# Mutations in a nanobody directed at a DUF1579 domain-containing protein

The target, a DUF1579 domain-containing protein from Actinomycetes: MTTTSRPENHGRPGSADIPDGIPTTRPASLDRLDALTGTWEMEATFAAGYFGPGSPSVTGRDGRTTFEWLDGGFFLTQRFVNEHPAAPSGIAVIGPATDRAGLAVPGAFTQHYYDSRGVARVYQMTLDGGVWKVWREAPGFWQRYTGVISGDGDTITGAWEASADGQEWKHDFGLTYARAS

The starting nanobody, numbered sequentially along its chain: QVQLQESGGGLVQAGGSLKLSCTASGLIFGDVAMGWFRQIARKKREFVASISPGGVLTNYLDSVKGRFIISRDDAKNTLYLQMNSLKPEDTAVYYCAARNGWLGLVTEKNADYWGQGTQVTVSS

This is the structural model for those sequences.
């Protein structure tokens, strides 16, 4: 039974049972995302051959990302930029993942991602015990990232992986975040 | 099931042109890098051209630069290879390939999906 002390009158059948659609409390698990807030310099590491036959390994350090709370504290926004024209710039919005009934699942998040290539994706996300996981199960191209946040909170060391169907995973590229001063 | 299907091959005289197409199904086309490879008789399959997701990066085999143009139409799930100024040494079976990955370009070693090939024959 939800709060029976609602100020409404009880004139509509079933109105007392309908969720009001606006959360009454902020899910406590959102506090975990505070570890991401701020501005980070991104370092991407690509193996030899990644950019074509005979290409050398590459470490790129010209990307930056900023995470900040949207007013109200229910959604963490991300804005990322890269100076290299082949690397995407874009935005994302991170918020609570919901079950089939529309209720927040503690400790689970979704990321709605959009970039300069015209890509729009929805990723699943957790951040637990200093381990940041981001993944998506799309037909023919499954993706996952695992990043470990350092003890001082100033570095996230991780890598993206790819799979055709979730059975076997291959390295895609390394991605490390360091707090900007 | 991911499927890549080439078309547009055939017989053409030297100096002529052909346009190859590769249609893709079973994947989100804009997600993947795409490329063309060819197998000349009695040789290993070689890279011809590649294009990144979103089309920002392209790369070409040196011997085809300026003659071949790779492009993609993500709304039609189709990869193209416009082949101009064809030479007899361009005679080969041409293959479409796709690779999973955020950025990058497809190589023979990293390709996740392959088409069945289409024959291009350039008469001298």
């Amino acid at each position: 039974m939800t709060t029976t002390s609602r100020p409404e009158n009880h004139g509509r059948p079933g109105s007392a049972d309908i969720p009001d659609g606006i959360p009454t409390t902020r899910p406590a698990s959102l506090d975990r995302l505070d570890a991401l807030t701020g501005t980070w310099e991104m370092e991407a590491t690509f193996a030899a051959g990644y950019f074509g036959p005979g290409s050398p390994s590459v470490t790129g350090r010209d990307g930056r990302t900023t995470f900040e709370w949207l007013d109200g504290g229910f959604f963490l926004t991300q804005r990322f930029v890269n100076e290299h024209p082949a690397a995407p710039s874009g935005i994302a919005v991170i918020g609570p993942a919901t079950d089939r009934a529309g209720l927040a699942v503690p400790g689970a998040f979704t990321q709605h991602y959009y970039d300069s290539r015209g890509v729009a994706r929805v990723y699943q996300m957790t951040l637990d015990g200093g381990v940041w996981k981001v993944w998506r199960e799309a037909p023919g191209f499954w993706q996952r990232y695992t990043g470990v946040i350092s003890g001082d909170g100033d570095t996230i060391t991780g890598a993206w992986e790819a799979s055709a169907d979730g059975q076997e995973w291959k390295h895609d590229f390394g991605l490390t975040y360091a707090r900007a001063s | 099931q991911v499927q890549l299907q080439e078309s547009g091959g055939g017989l053409v005289q030297a100096g002529g042109s052909l346009k190859l197409s590769c249609t893709a199904s079973g994947l989100i086309f804009g997600d993947v890098a795409m490329g063309w490879f060819r197998q000349i008789a009695r040789k290993k399959r070689e890279f011809v051209a590649s294009i990144s997701p979103g089309g920002v990066l392209t790369n070409y085999l040196d011997s085809v630069k300026g003659r071949f143009i790779i492009s993609r139409d993500d709304a039609k799930n189709t990869l193209y290879l416009q082949m101009n100024s064809l030479k007899p040494e361009d005679t080969a079976v041409y293959y479409c390939a796709a690779r999973n990955g955020w950025l990058g370009l497809v190589t023979e070693k990293n390709a996740d999906y392959w088409g069945q090939g289409t024959q291009v024959t350039v008469s001298s």

All structures and binding outcomes here are computed rather than measured.

## D to Q at position 31

Relative to the starting design, D to Q at position 31 makes the predicted interaction far weaker. In CDR1, the binder's D31 forms salt bridges with target R121 and R136 and rests against F141. Glutamine lacks the negative charge, which probably explains why the mutant cannot be placed reliably on the target.

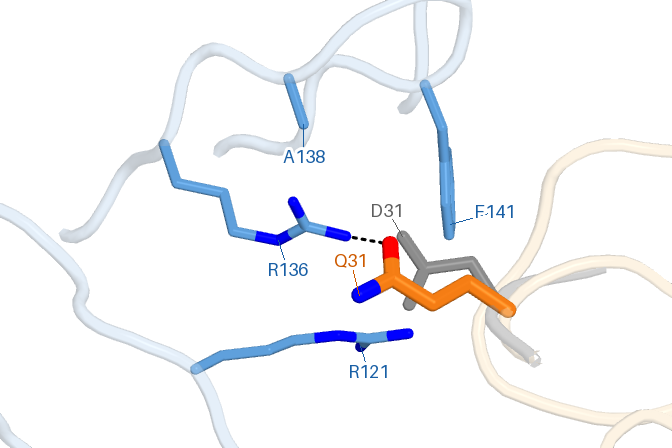
D to Q at position 31 near R121, R136 and F141, with the old side chain gray, the new one orange and target residues blue. Here and below, any dashes link polar atoms that lie close in one sampled model; a bond that most other predictions lack is treated as absent in the text.

## N to L at position 100

Under N to L at position 100, in CDR3, the modelled interface becomes stronger. Asparagine hydrogen-bonds to the backbone of target G140 and touches F141. Leucine gives up that bond but packs against both F141 and A164, suggesting that this patch favors a nonpolar side chain. The mutant becomes the current lead.

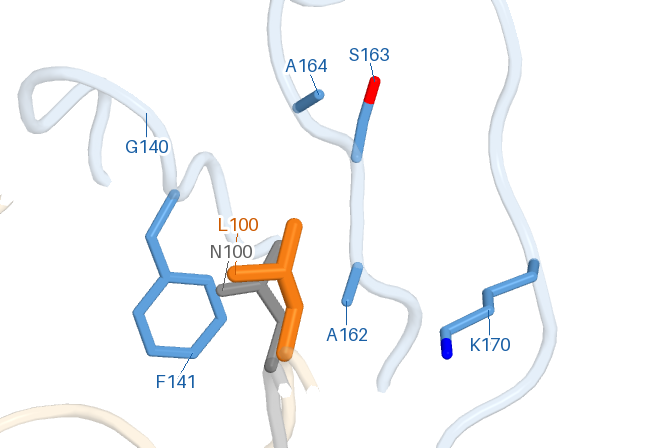
N to L at position 100 beside target G140, F141 and A164.

## D to L at position 31

The mutant with D to L at position 31 is predicted to perform far worse than the current lead. Leucine cannot form salt bridges with target R121 and R136, and no dependable binding arrangement emerges. A hydrophobic side chain seems a poor substitute for charge here.

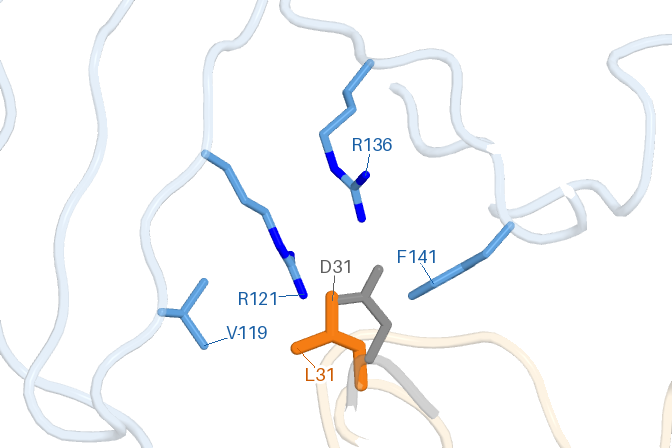
D to L at position 31 beside target R121, R136 and F141.

## W to V at position 102

Predicted binding falls sharply after W to V at position 102. This CDR3 tryptophan packs against the target's Y113, R117, Y123, W160 and F173. Valine preserves the backbone hydrogen bonds to R117 and D172 but packs only against F173, so the lost surface is the likely cost.

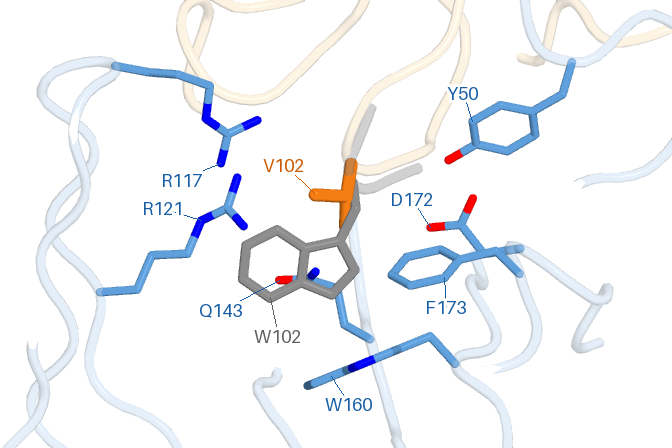
W to V at position 102 among target R117, W160, D172 and F173.

## L to V at position 100, L to F at 105 and Y to F at 113

Together, these three CDR3 mutations make the computed interaction far weaker. Binder V100 still meets target F141 and A164, while F105 keeps its contacts with Y50 and F51 but loses G52. Binder F113, lacking a hydroxyl, no longer hydrogen-bonds to the target's G140 backbone. This mutant alone cannot apportion the loss.

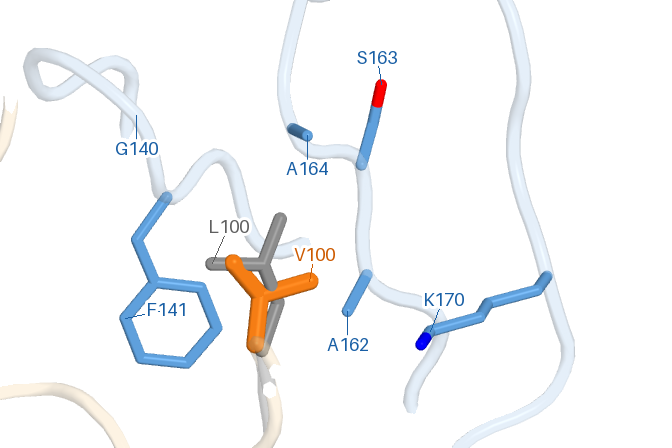
L to V at position 100 beside target F141 and A164.

## W to F at position 102

Under W to F at position 102, the predicted interface becomes weaker, though less severely than with valine. Phenylalanine also retains the backbone bonds and packs only against target F173. A smaller aromatic ring apparently cannot cover the surface that tryptophan spans.

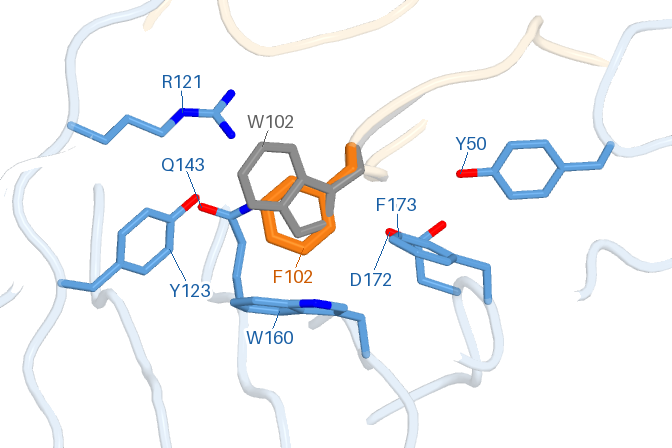
W to F at position 102 among target Y123, W160 and F173.

## L to F at position 105

On its own, L to F at position 105 is predicted to perform worse than the current lead. Leucine makes a backbone-to-backbone hydrogen bond with target Y50 and packs against F51 and G52. Phenylalanine keeps only F51, and binder L57 loses its own contact with that residue. The same lost packing appears in the preceding triple mutant, suggesting that the ring fits this loop poorly.

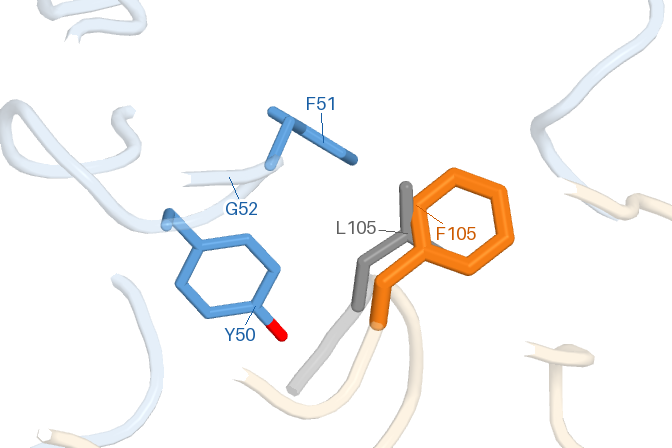
L to F at position 105 against target Y50, F51 and G52.

## G to I at position 26

Modelled binding declines after G to I at position 26. This CDR1 glycine only grazes target P139 and G140, whereas isoleucine packs against P139. The added contact does not explain the decline; the loop may need glycine's backbone freedom.

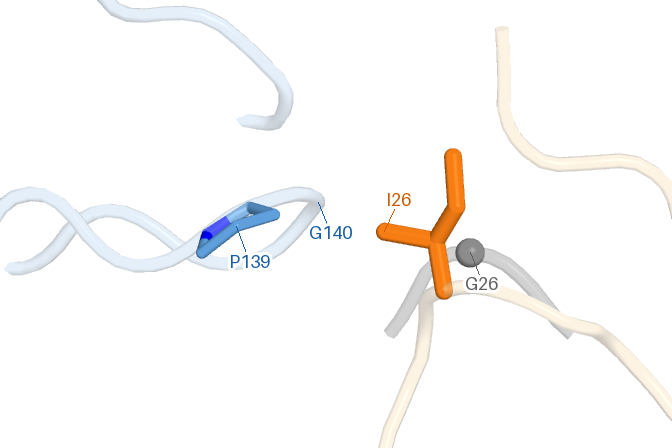
G to I at position 26 beside target P139 and G140.

## L to V at position 27

Relative to the current lead, L to V at position 27 makes the predicted interaction weaker. In CDR1, leucine has only glancing contact with target P139 and G140, while valine packs against G140. The contacts offer no clear reason for the result.

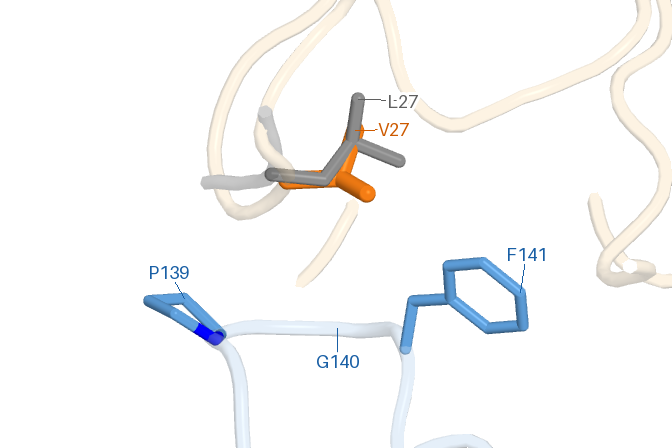
L to V at position 27 near target P139, G140 and F141.

## G to D at position 26, L to I at 103 and N to Q at 110

Under these three mutations, the computed interface becomes far weaker. Binder D26 remains at the fringe of the site. In CDR3, I103 keeps target F46 and Y50 and adds F51, but loses leucine's backbone hydrogen bond with Y50. Binder Q110 loses the backbone bond that asparagine makes with target K170. The missing bonds may matter, although no mutation is isolated.

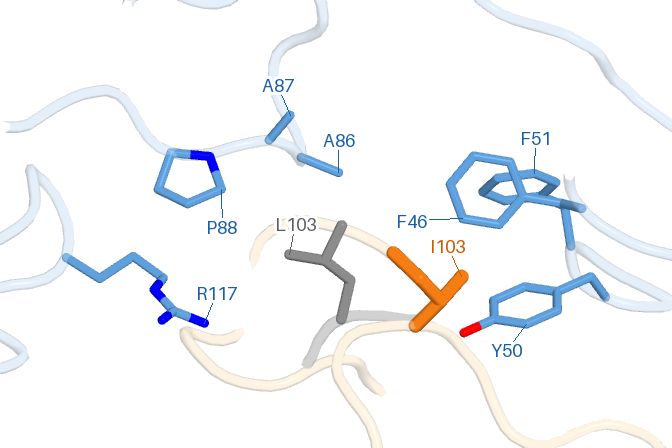
L to I at position 103 among target F46, Y50 and F51.

## G to T at position 101

The mutant with G to T at position 101 is predicted to outperform the current lead. Glycine at this CDR3 position scarcely reaches target F141 and D172, whereas threonine, with its hydroxyl, hydrogen-bonds to Y50 and D172. Binder R99 also bonds to the Y50 backbone and no longer lies close to the like-charged target K170. These gains plausibly outweigh the loss of binder N110's bond to K170, and T101 joins L100 in the current lead.

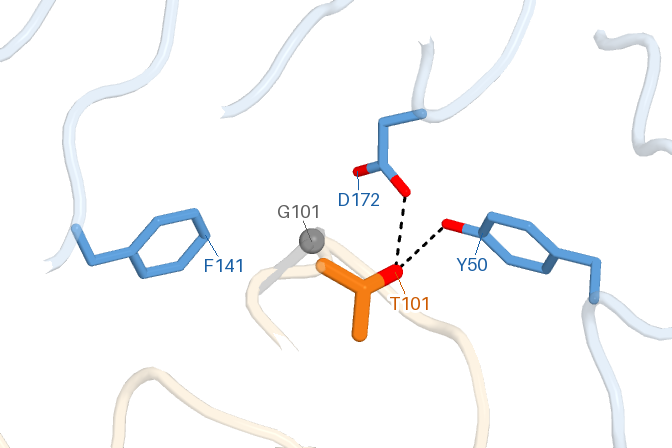
G to T at position 101 near target Y50, F141 and D172.

## D to G at position 31, L to F at 100 and T to I at 101

Predicted binding drops steeply after these three mutations, and the complex has no reliable arrangement. They remove the carboxylate that pairs with target R121 and R136, enlarge the side chain facing F141 and A164, and eliminate the hydroxyl beside Y50 and D172. Given the earlier mutants, losing binder D31 could suffice, so little can be concluded about the other two.

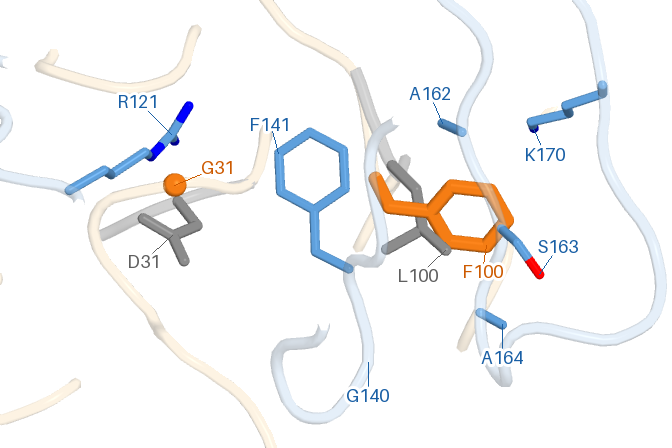
L to F at position 100 and D to G at position 31, with target R121, F141 and A164.

## G to W at position 26

Relative to the current lead, G to W at position 26 makes the modelled interaction weaker. Tryptophan packs against target P139, which glycine only brushes, but binder I28 loses its contact there. Every mutant replacing this glycine has ranked lower, consistent with a role in shaping the loop.

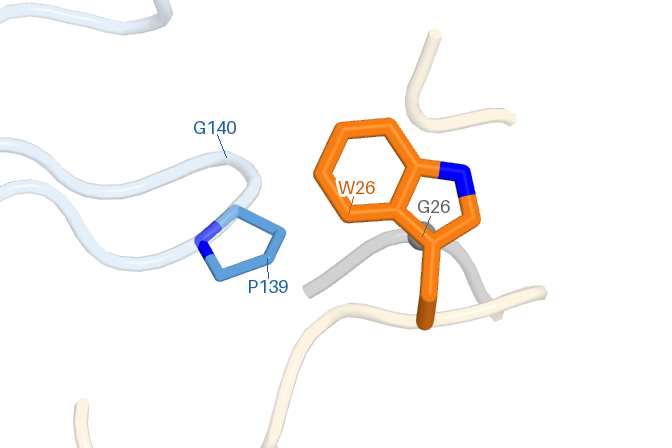
G to W at position 26 beside target P139 and G140.

## G to Y at position 54, W to Q at 102 and L to F at 103

Under these three mutations, the predicted interface becomes stronger. In CDR2, glycine has no lasting target contact, whereas Y54 packs against R117 and V119. Binder Q102 keeps target W160, F173 and the backbone bond to D172, but gives up Y113, R117 and Y123. Binder F103 retains target Y50 and P88 and exchanges F46 for F173.

The two new rings may compensate for tryptophan by covering R117 and F173, which would reconcile this result with the single mutants at 102. None of the three can be credited separately, and all pass into the current lead.

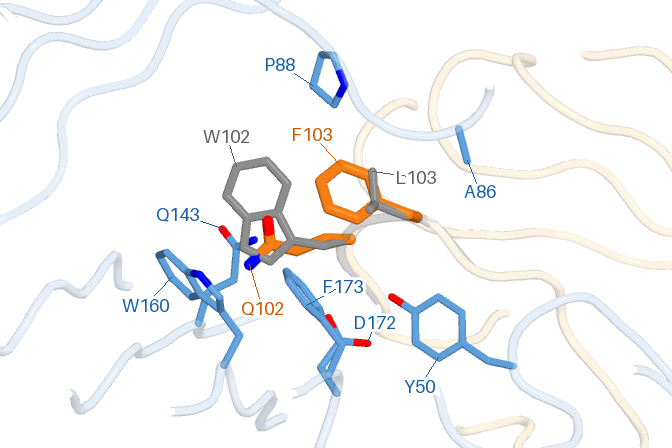
W to Q at position 102 and L to F at position 103 among target Y50, P88, W160 and F173.

## D to Y at position 31

The mutant with D to Y at position 31 is predicted to perform worse than the current lead. Tyrosine packs against target R136, A138 and F141, and binder Y54 gains a hydrogen bond to R121. These contacts apparently fail to replace aspartate's salt bridges.

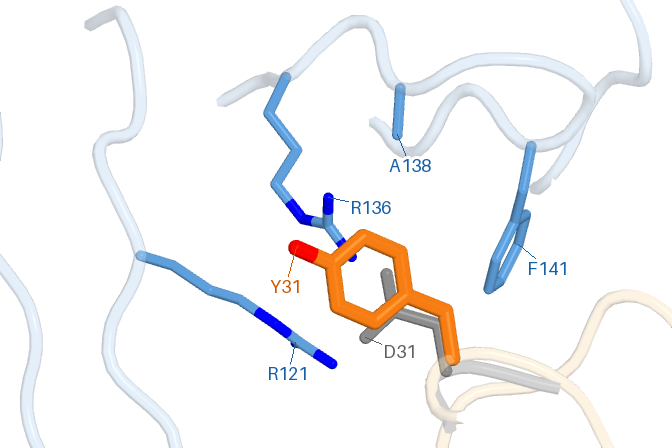
D to Y at position 31 beside target R121, R136, A138 and F141.

## The resulting design

The best design carries Y54, L100, T101, Q102 and F103. Its interface is modelled with confidence, and it is predicted to bind far better than the starting nanobody.

Its sequence is: QVQLQESGGGLVQAGGSLKLSCTASGLIFGDVAMGWFRQIARKKREFVASISPYGVLTNYLDSVKGRFIISRDDAKNTLYLQMNSLKPEDTAVYYCAARLTQFGLVTEKNADYWGQGTQVTVSS

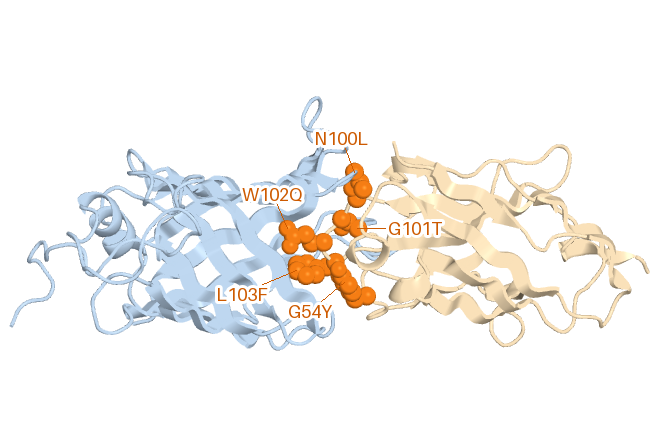
The final complex, with the target pale blue, the binder pale orange and side chains that differ from the start as orange spheres.

## What the target asks of a binder

The predictions favor aspartate at binder position 31, facing target R121 and R136. In CDR3, they favor leucine at 100 against F141 and A164, threonine at 101 bonding to Y50 and D172, and leucine at 105 along Y50 and F51. The target surface around R117, W160 and F173 appears to need broad coverage, either from W102 or, in the better-ranked design, from Y54, Q102 and F103 together.

They disfavor removing the charge at 31, shrinking W102 without accompanying changes, and placing phenylalanine at 105. Binder G26 and L27 are best retained, since added packing near target P139 and G140 brings no predicted benefit.